# Antibody substitutions against UPF0473 protein EROP_13370

The target is UPF0473 protein EROP_13370, from Bacillota.

Target sequence: MLDSNSLYVKDENGEEVKMTILFTFDAPEGAQYVVFQKAGSEDGEIYASRYNDEGELIPIGSDEEWDMVEEVINTFIEDEENAED

Starting antibody Fv: VH: QVQLVQSGAEVKKPGSSVKVSCKASGGNLKYGRISWVRQAPGQGLEYLGYIVVSSGKTNYNEKFKGRVTITADKSTSTAYMELSSLRSEDTAVYYCARHKIKNYGEPSELHVWGQGTMVTVSS VL: DVVMTQSPLSLPVTLGQPASISCRSSQSLVDSYGDNALNWFQQRPGQSPRRLIYKGSNRDSGVPDRFSGSGSGTDFTLKISRVEAEDVGVYYCMQYLQSPYTFGQGTKLEIK

Co-folded model of the target and the binder:
Amino acid sequence: MLDSNSLYVKDENGEEVKMTILFTFDAPEGAQYVVFQKAGSEDGEIYASRYNDEGELIPIGSDEEWDMVEEVINTFIEDEENAED
Amino acid sequence: QVQLVQSGAEVKKPGSSVKVSCKASGGNLKYGRISWVRQAPGQGLEYLGYIVVSSGKTNYNEKFKGRVTITADKSTSTAYMELSSLRSEDTAVYYCARHKIKNYGEPSELHVWGQGTMVTVSS
Amino acid sequence: DVVMTQSPLSLPVTLGQPASISCRSSQSLVDSYGDNALNWFQQRPGQSPRRLIYKGSNRDSGVPDRFSGSGSGTDFTLKISRVEAEDVGVYYCMQYLQSPYTFGQGTKLEIK
Repeated sequence: MLDSNSLYVKDENGEEVKMTILFTFDAPEGAQYVVFQKAGSEDGEIYASRYNDEGELIPIGSDEEWDMVEEVINTFIEDEENAED
Repeated sequence: QVQLVQSGAEVKKPGSSVKVSCKASGGNLKYGRISWVRQAPGQGLEYLGYIVVSSGKTNYNEKFKGRVTITADKSTSTAYMELSSLRSEDTAVYYCARHKIKNYGEPSELHVWGQGTMVTVSS
Repeated sequence: DVVMTQSPLSLPVTLGQPASISCRSSQSLVDSYGDNALNWFQQRPGQSPRRLIYKGSNRDSGVPDRFSGSGSGTDFTLKISRVEAEDVGVYYCMQYLQSPYTFGQGTKLEIK
């Protein structure tokens, strides 16, 4: 792995699509999440998924899980990046 | 939990322009898309277009192309919609809405809506 | 553009009775995953639209189970099994398969 801010997912045709990791976070109970978008895309779509220790993406399914994940995304602050201004 | 808070009502004369703001409250808009939708009094909803907040890329409903401009400032978590050459038919409530975040492969949809901004165009 | 057509446009209903609203699209709304890119919104008087149903048939969080959505492809139905006073408002279907997103004309539900 030469680039730790990237991951690859398979699309509906089985082809690998490169993604740029925006950030990751852990839930208090230990579940791990990744927030990402297609590498080089300008369509504005962002995605989230749970992942396991093997790096496999596990779809977020329940409304309660989505509510927590979206709250984290919506409140995410890159303080060091903002402070440089 | 994140809410979209829009600027206050405006009264405009025909031929002028209006710029409505939409700010994230309790969160940010750094990621995703913001759409604008309007509703004339007693009528249905009409889609204006969206902006990708991170890149500034826009997609406009062809009906409004040339009169609508959508912008965003990710540092202030605020999106803007400007409508020019106003006519009485542009009198409406203007809403911003945030697109839902999804698993990869799912289509994007509107989820969180602002409270609306009444724009009245009268002589 | 995808044309969305609702019927009826006005729906007076007696309290406690069922209500049914039809939405038809000018083309199939089935996406590449087999899901319907169709939402139903409720707009109570003086309020912003609120999502009730997503993907044609799934109730949003906090939506009472008297609301149900059905249909696939081009024909969709929103049903309220027993109308309550708080259900007064305008109901819209919206397609999000492709831009520009388009809405039905709205169905005004009133208690008669």

All structures and outcomes here come from comparing computer predictions, and none is measured.

## VH Y104N

The Y104N variant is predicted to engage the target far less strongly than the starting design. VH Tyr104 (numbered sequentially along each chain) sits in CDR-H3, against the target's Val9, Met19, Phe36, Lys38 and Tyr47. With asparagine, no reliable pose emerges, probably because a small polar group cannot cover this largely hydrophobic patch.

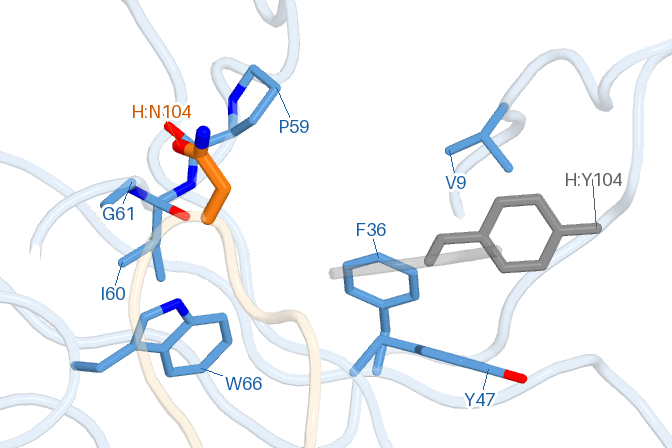
VH Y104N overlaid on the earlier pose, with the old side chain gray, the new one orange, and target residues including Val9, Phe36 and Tyr47 blue. Throughout, dashed lines are the polar contacts of just the one model drawn; the text counts only contacts that most of the models share.

## VH I101F

I expect I101F to strengthen binding greatly. In CDR-H3, isoleucine touches target Ile46, Tyr47, Trp66 and Ile73. Phenylalanine trades Tyr47 for Glu70, adding a backbone hydrogen bond there, while VH Lys102 picks up Tyr47. The larger ring seems to fill the space between strand and helix better, and this variant becomes the best design so far.

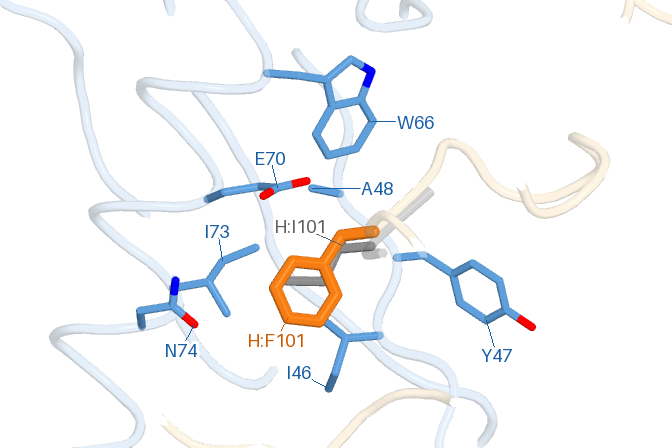
VH I101F with target Ile46, Trp66, Glu70 and Ile73.

## VH S55K

The S55K variant is predicted to leave the antibody much less able to bind. Ser55, in CDR-H2, hydrogen-bonds to the backbone of target Glu42, whereas the lysine variant cannot be placed with confidence. A positive charge looks attractive beside this acidic loop, but the close approach may require a short side chain.

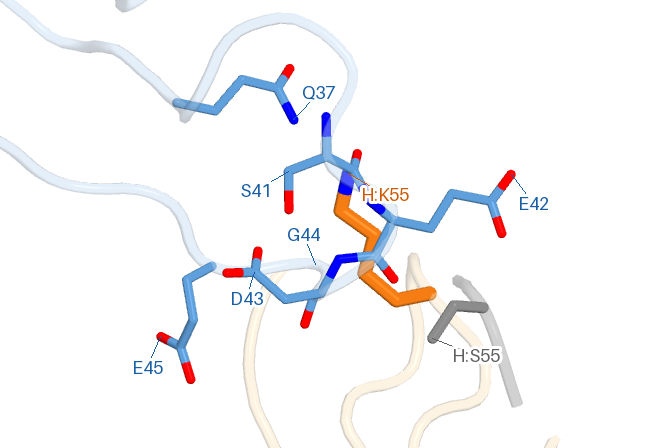
VH S55K overlaid on the earlier pose, beside target Glu42 and Asp43.

## VL Y54R

The modelled complex with Y54R binds far less tightly than the best design so far. This framework tyrosine rests on target Asp63 and hydrogen-bonds to its backbone. Arginine could in principle pair with the aspartate, yet the pose becomes uncertain, suggesting that charge cannot replace the tyrosine's fit.

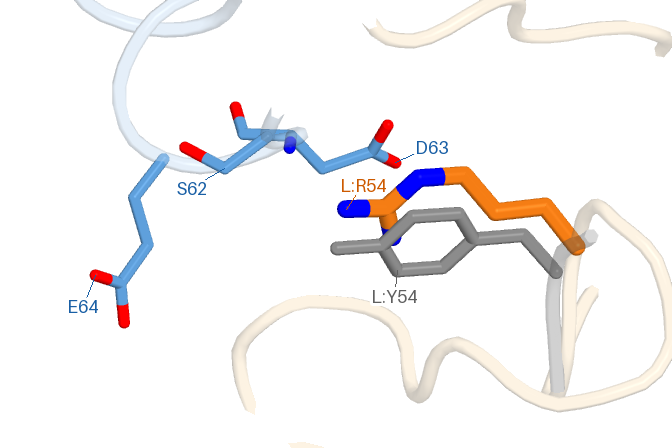
VL Y54R overlaid on the earlier pose, near target Ser62, Asp63 and Glu64.

## VH N28D

The N28D variant is computed to engage the target much more weakly. Asn28, in CDR-H1, lies against target Ile77, and the aspartate version finds no dependable pose. The shape hardly changes, so the likely cause is the new negative charge beside an acidic helix.

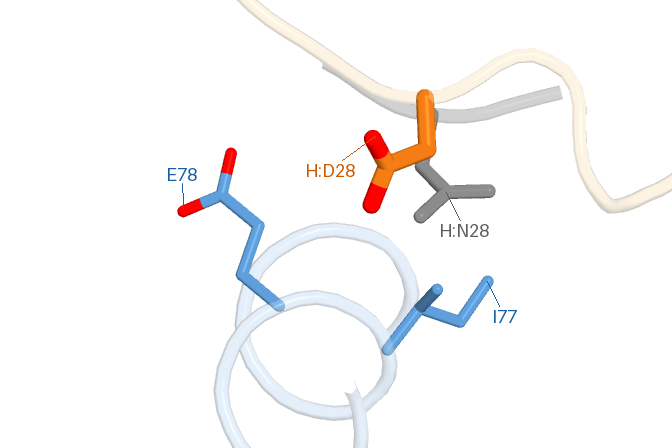
VH N28D overlaid on the earlier pose, near target Ile77 and Glu78.

## VH R33N

My prediction is that R33N weakens binding sharply. Arg33, in CDR-H1, lies along target Glu45 and forms a salt bridge with it. Asparagine still offers Glu45 a hydrogen bond, but a short neutral group is apparently a poor replacement for the charge pair.

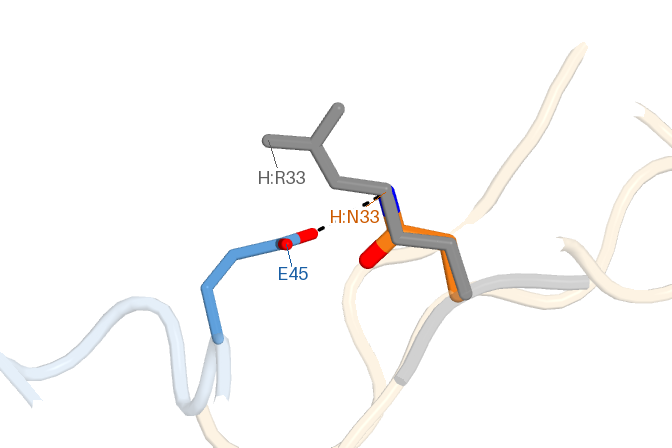
VH R33N with target Glu45.

## VH V52I

V52I is expected to leave the antibody far less able to bind. Val52, in CDR-H2, nestles against target Asp43 and Gly44. Isoleucine adds just one methylene group, yet the complex is no longer confidently modelled, perhaps because this loop leaves no spare room.

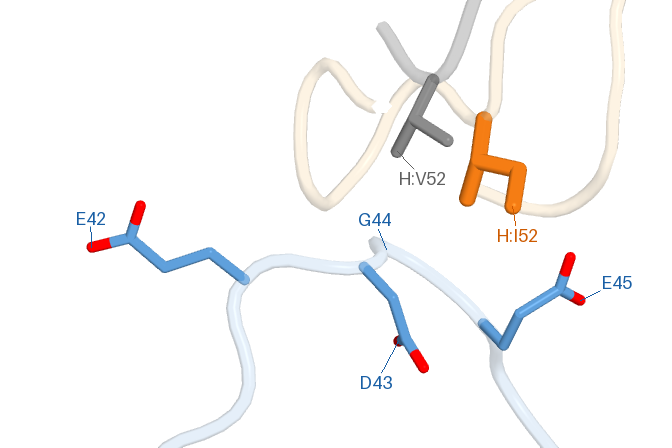
VH V52I overlaid on the earlier pose, beside target Asp43, Gly44 and Glu45.

## VH N103I

The complex with N103I is predicted to hold together far less tightly. Asn103, in CDR-H3, touches target Pro59 and hydrogen-bonds to the backbone of target Ile60. Isoleucine gives no trustworthy pose. It cannot make that side-chain bond, and its branched shape may prevent it from finding compensating contacts.

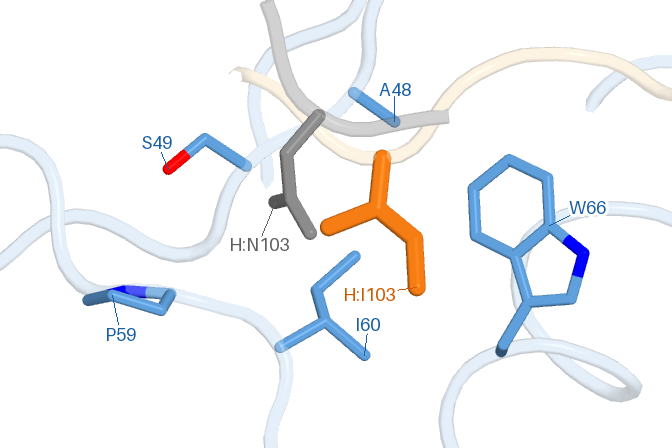
VH N103I with target Pro59, Ile60 and Trp66.

## VL D60A

The D60A variant is predicted to engage the target more strongly than the best design so far. VL Asp60, in CDR-L2, puts a negative charge close to target Asp63. Alanine only grazes that residue, and neighbouring VL Ser61 gains a backbone hydrogen bond to it. Relief of repulsion is the likely benefit, and D60A is carried forward with VH I101F.

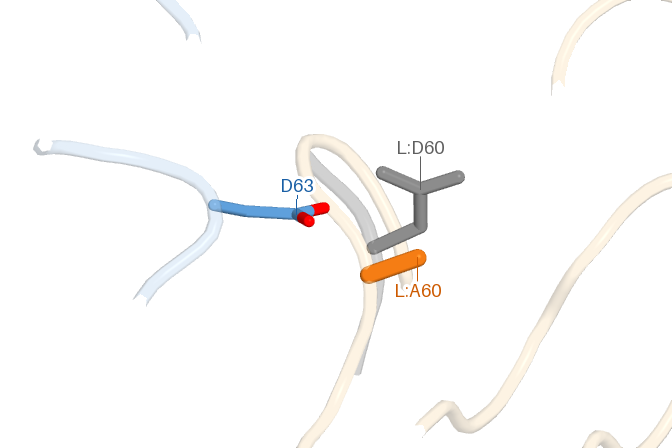
VL D60A with target Asp63.

## VL Y54F

I expect Y54F to weaken binding severely. The framework tyrosine now contacts target Ser62 as well as Asp63, and still bonds to the latter's backbone. Removing only its hydroxyl leaves the pose unresolved. Together with Y54R, this suggests that the site needs a hydrogen-bonding group held just where the ring puts it.

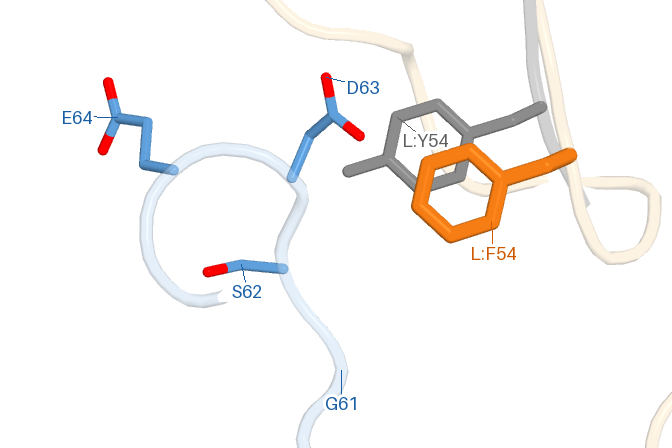
VL Y54F with target Ser62 and Asp63.

## VH Y31V

As modelled, Y31V leaves the antibody much less able to bind. Tyr31, in CDR-H1, spans target Ile46 on a strand and Ile77 on a helix. The valine variant settles into no convincing arrangement, plausibly because its side chain is too short to bridge them.

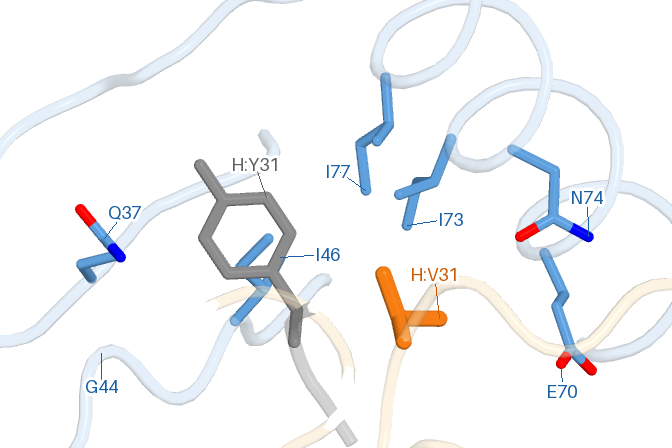
VH Y31V with target Ile46, Ile73 and Ile77.

## VH N103F

The computed complex with N103F binds about as tightly as the best design so far. This CDR-H3 position gives up target Pro59 and Ile60 and instead meets target Val9, Phe36, Ser49 and Leu57. Among other shifts, VH Tyr104 loses its contact with Phe36. The ring's new packing may offset the lost hydrogen bond in a way isoleucine cannot. With no net gain, asparagine stays.

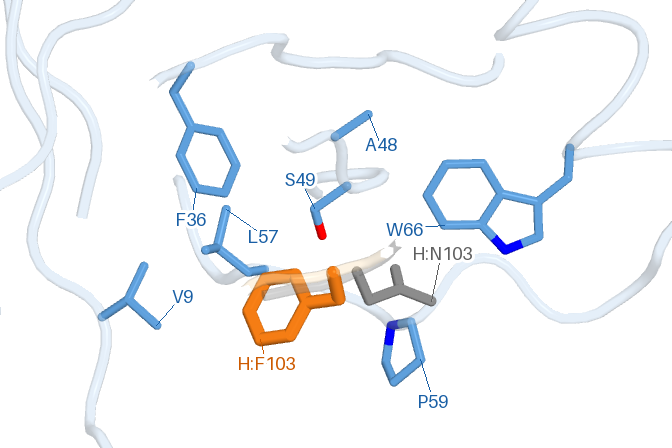
VH N103F with target Val9, Phe36, Ser49 and Leu57.

## VH K100R

The K100R variant is predicted to engage the target more strongly. Lys100, in CDR-H3, already forms salt bridges with target Asp63 and Glu70. Arginine keeps these, adds one to target Asp67, hydrogen-bonds to the Asp63 backbone and leans on target Trp66. Its broad guanidinium group seems better suited to this acidic helix face, and K100R joins the best design so far.

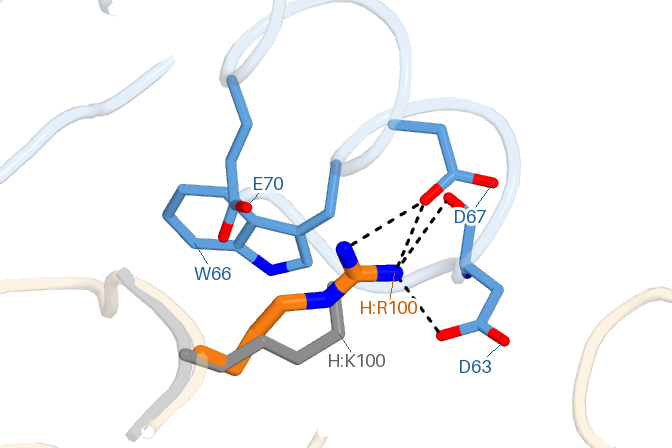
VH K100R with target Asp63, Trp66, Asp67 and Glu70.

## VH K57Y

My expectation is that K57Y leaves binding essentially unchanged. Lysine and tyrosine both rest against target Asp43 from this CDR-H2 position. The lysine makes no salt bridge, which may explain why its charge is dispensable. The substitution is not kept.

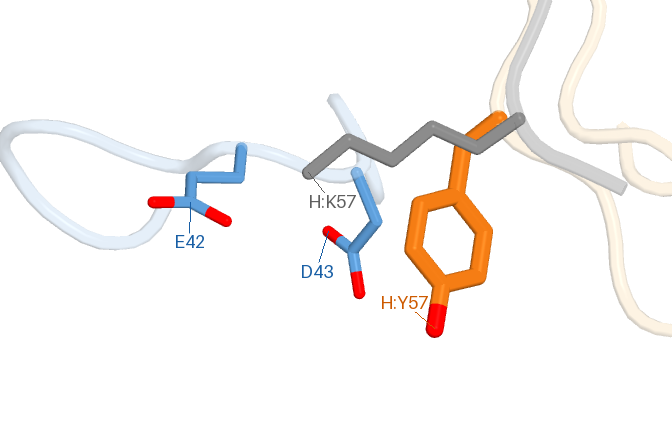
VH K57Y with target Glu42 and Asp43.

## VH K102R

K102R is predicted to leave the antibody about as able to bind as before. In CDR-H3, either residue forms a salt bridge with target Glu45, lies against target Tyr47 and pairs backbone to backbone with target Ala48. Arginine appears to do the same job, so lysine stays.

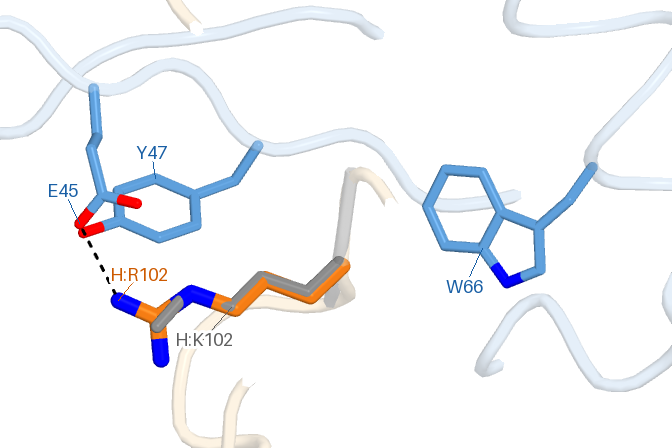
VH K102R with target Glu45, Tyr47 and Trp66.

## The design with VH I101F, VH K100R and VL D60A

The best design overall carries these three substitutions. Its interface is confidently modelled, and its predicted binding is far better than that of the starting design.

Final sequence: VH: QVQLVQSGAEVKKPGSSVKVSCKASGGNLKYGRISWVRQAPGQGLEYLGYIVVSSGKTNYNEKFKGRVTITADKSTSTAYMELSSLRSEDTAVYYCARHRFKNYGEPSELHVWGQGTMVTVSS VL: DVVMTQSPLSLPVTLGQPASISCRSSQSLVDSYGDNALNWFQQRPGQSPRRLIYKGSNRASGVPDRFSGSGSGTDFTLKISRVEAEDVGVYYCMQYLQSPYTFGQGTKLEIK

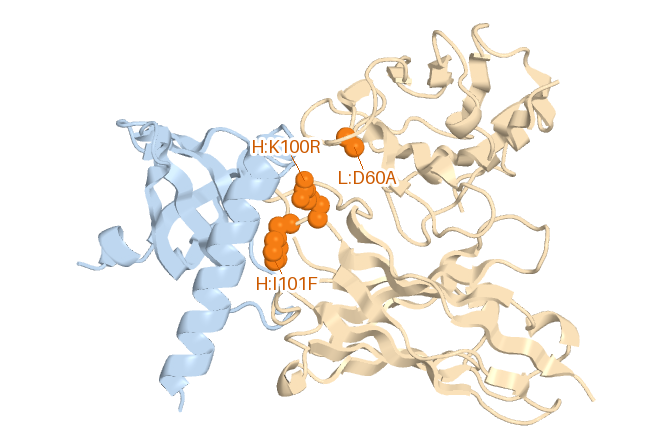
The whole final complex, with the target pale blue, the antibody pale orange, and side chains that differ from the start as orange spheres.

## What this target wants

The predictions favor aromatic rings on the target's hydrophobic patches: VH Phe101 against Ile46, Trp66 and Ile73, VH Tyr104 against Val9, Met19 and Phe36, and VH Tyr31 across Ile46 and Ile77. The smaller residues compared at these positions all fare much worse.

They also favor well-placed positive charge, with VH Arg100 facing target Asp63, Asp67 and Glu70, and VH Arg33 paired with target Glu45. Negative charge near the acidic surface, as at VH 28 or VL 60, is best avoided. Adding positive charge at the expense of a backbone hydrogen bond looks costly, however, so VH Ser55 and VL Tyr54, hydroxyl included, are worth keeping, as is the compact VH Val52.

There is some predicted freedom elsewhere. VH 102 accepts lysine or arginine, VH 57 accepts lysine or tyrosine, and VH 103 accepts asparagine or phenylalanine, though not isoleucine.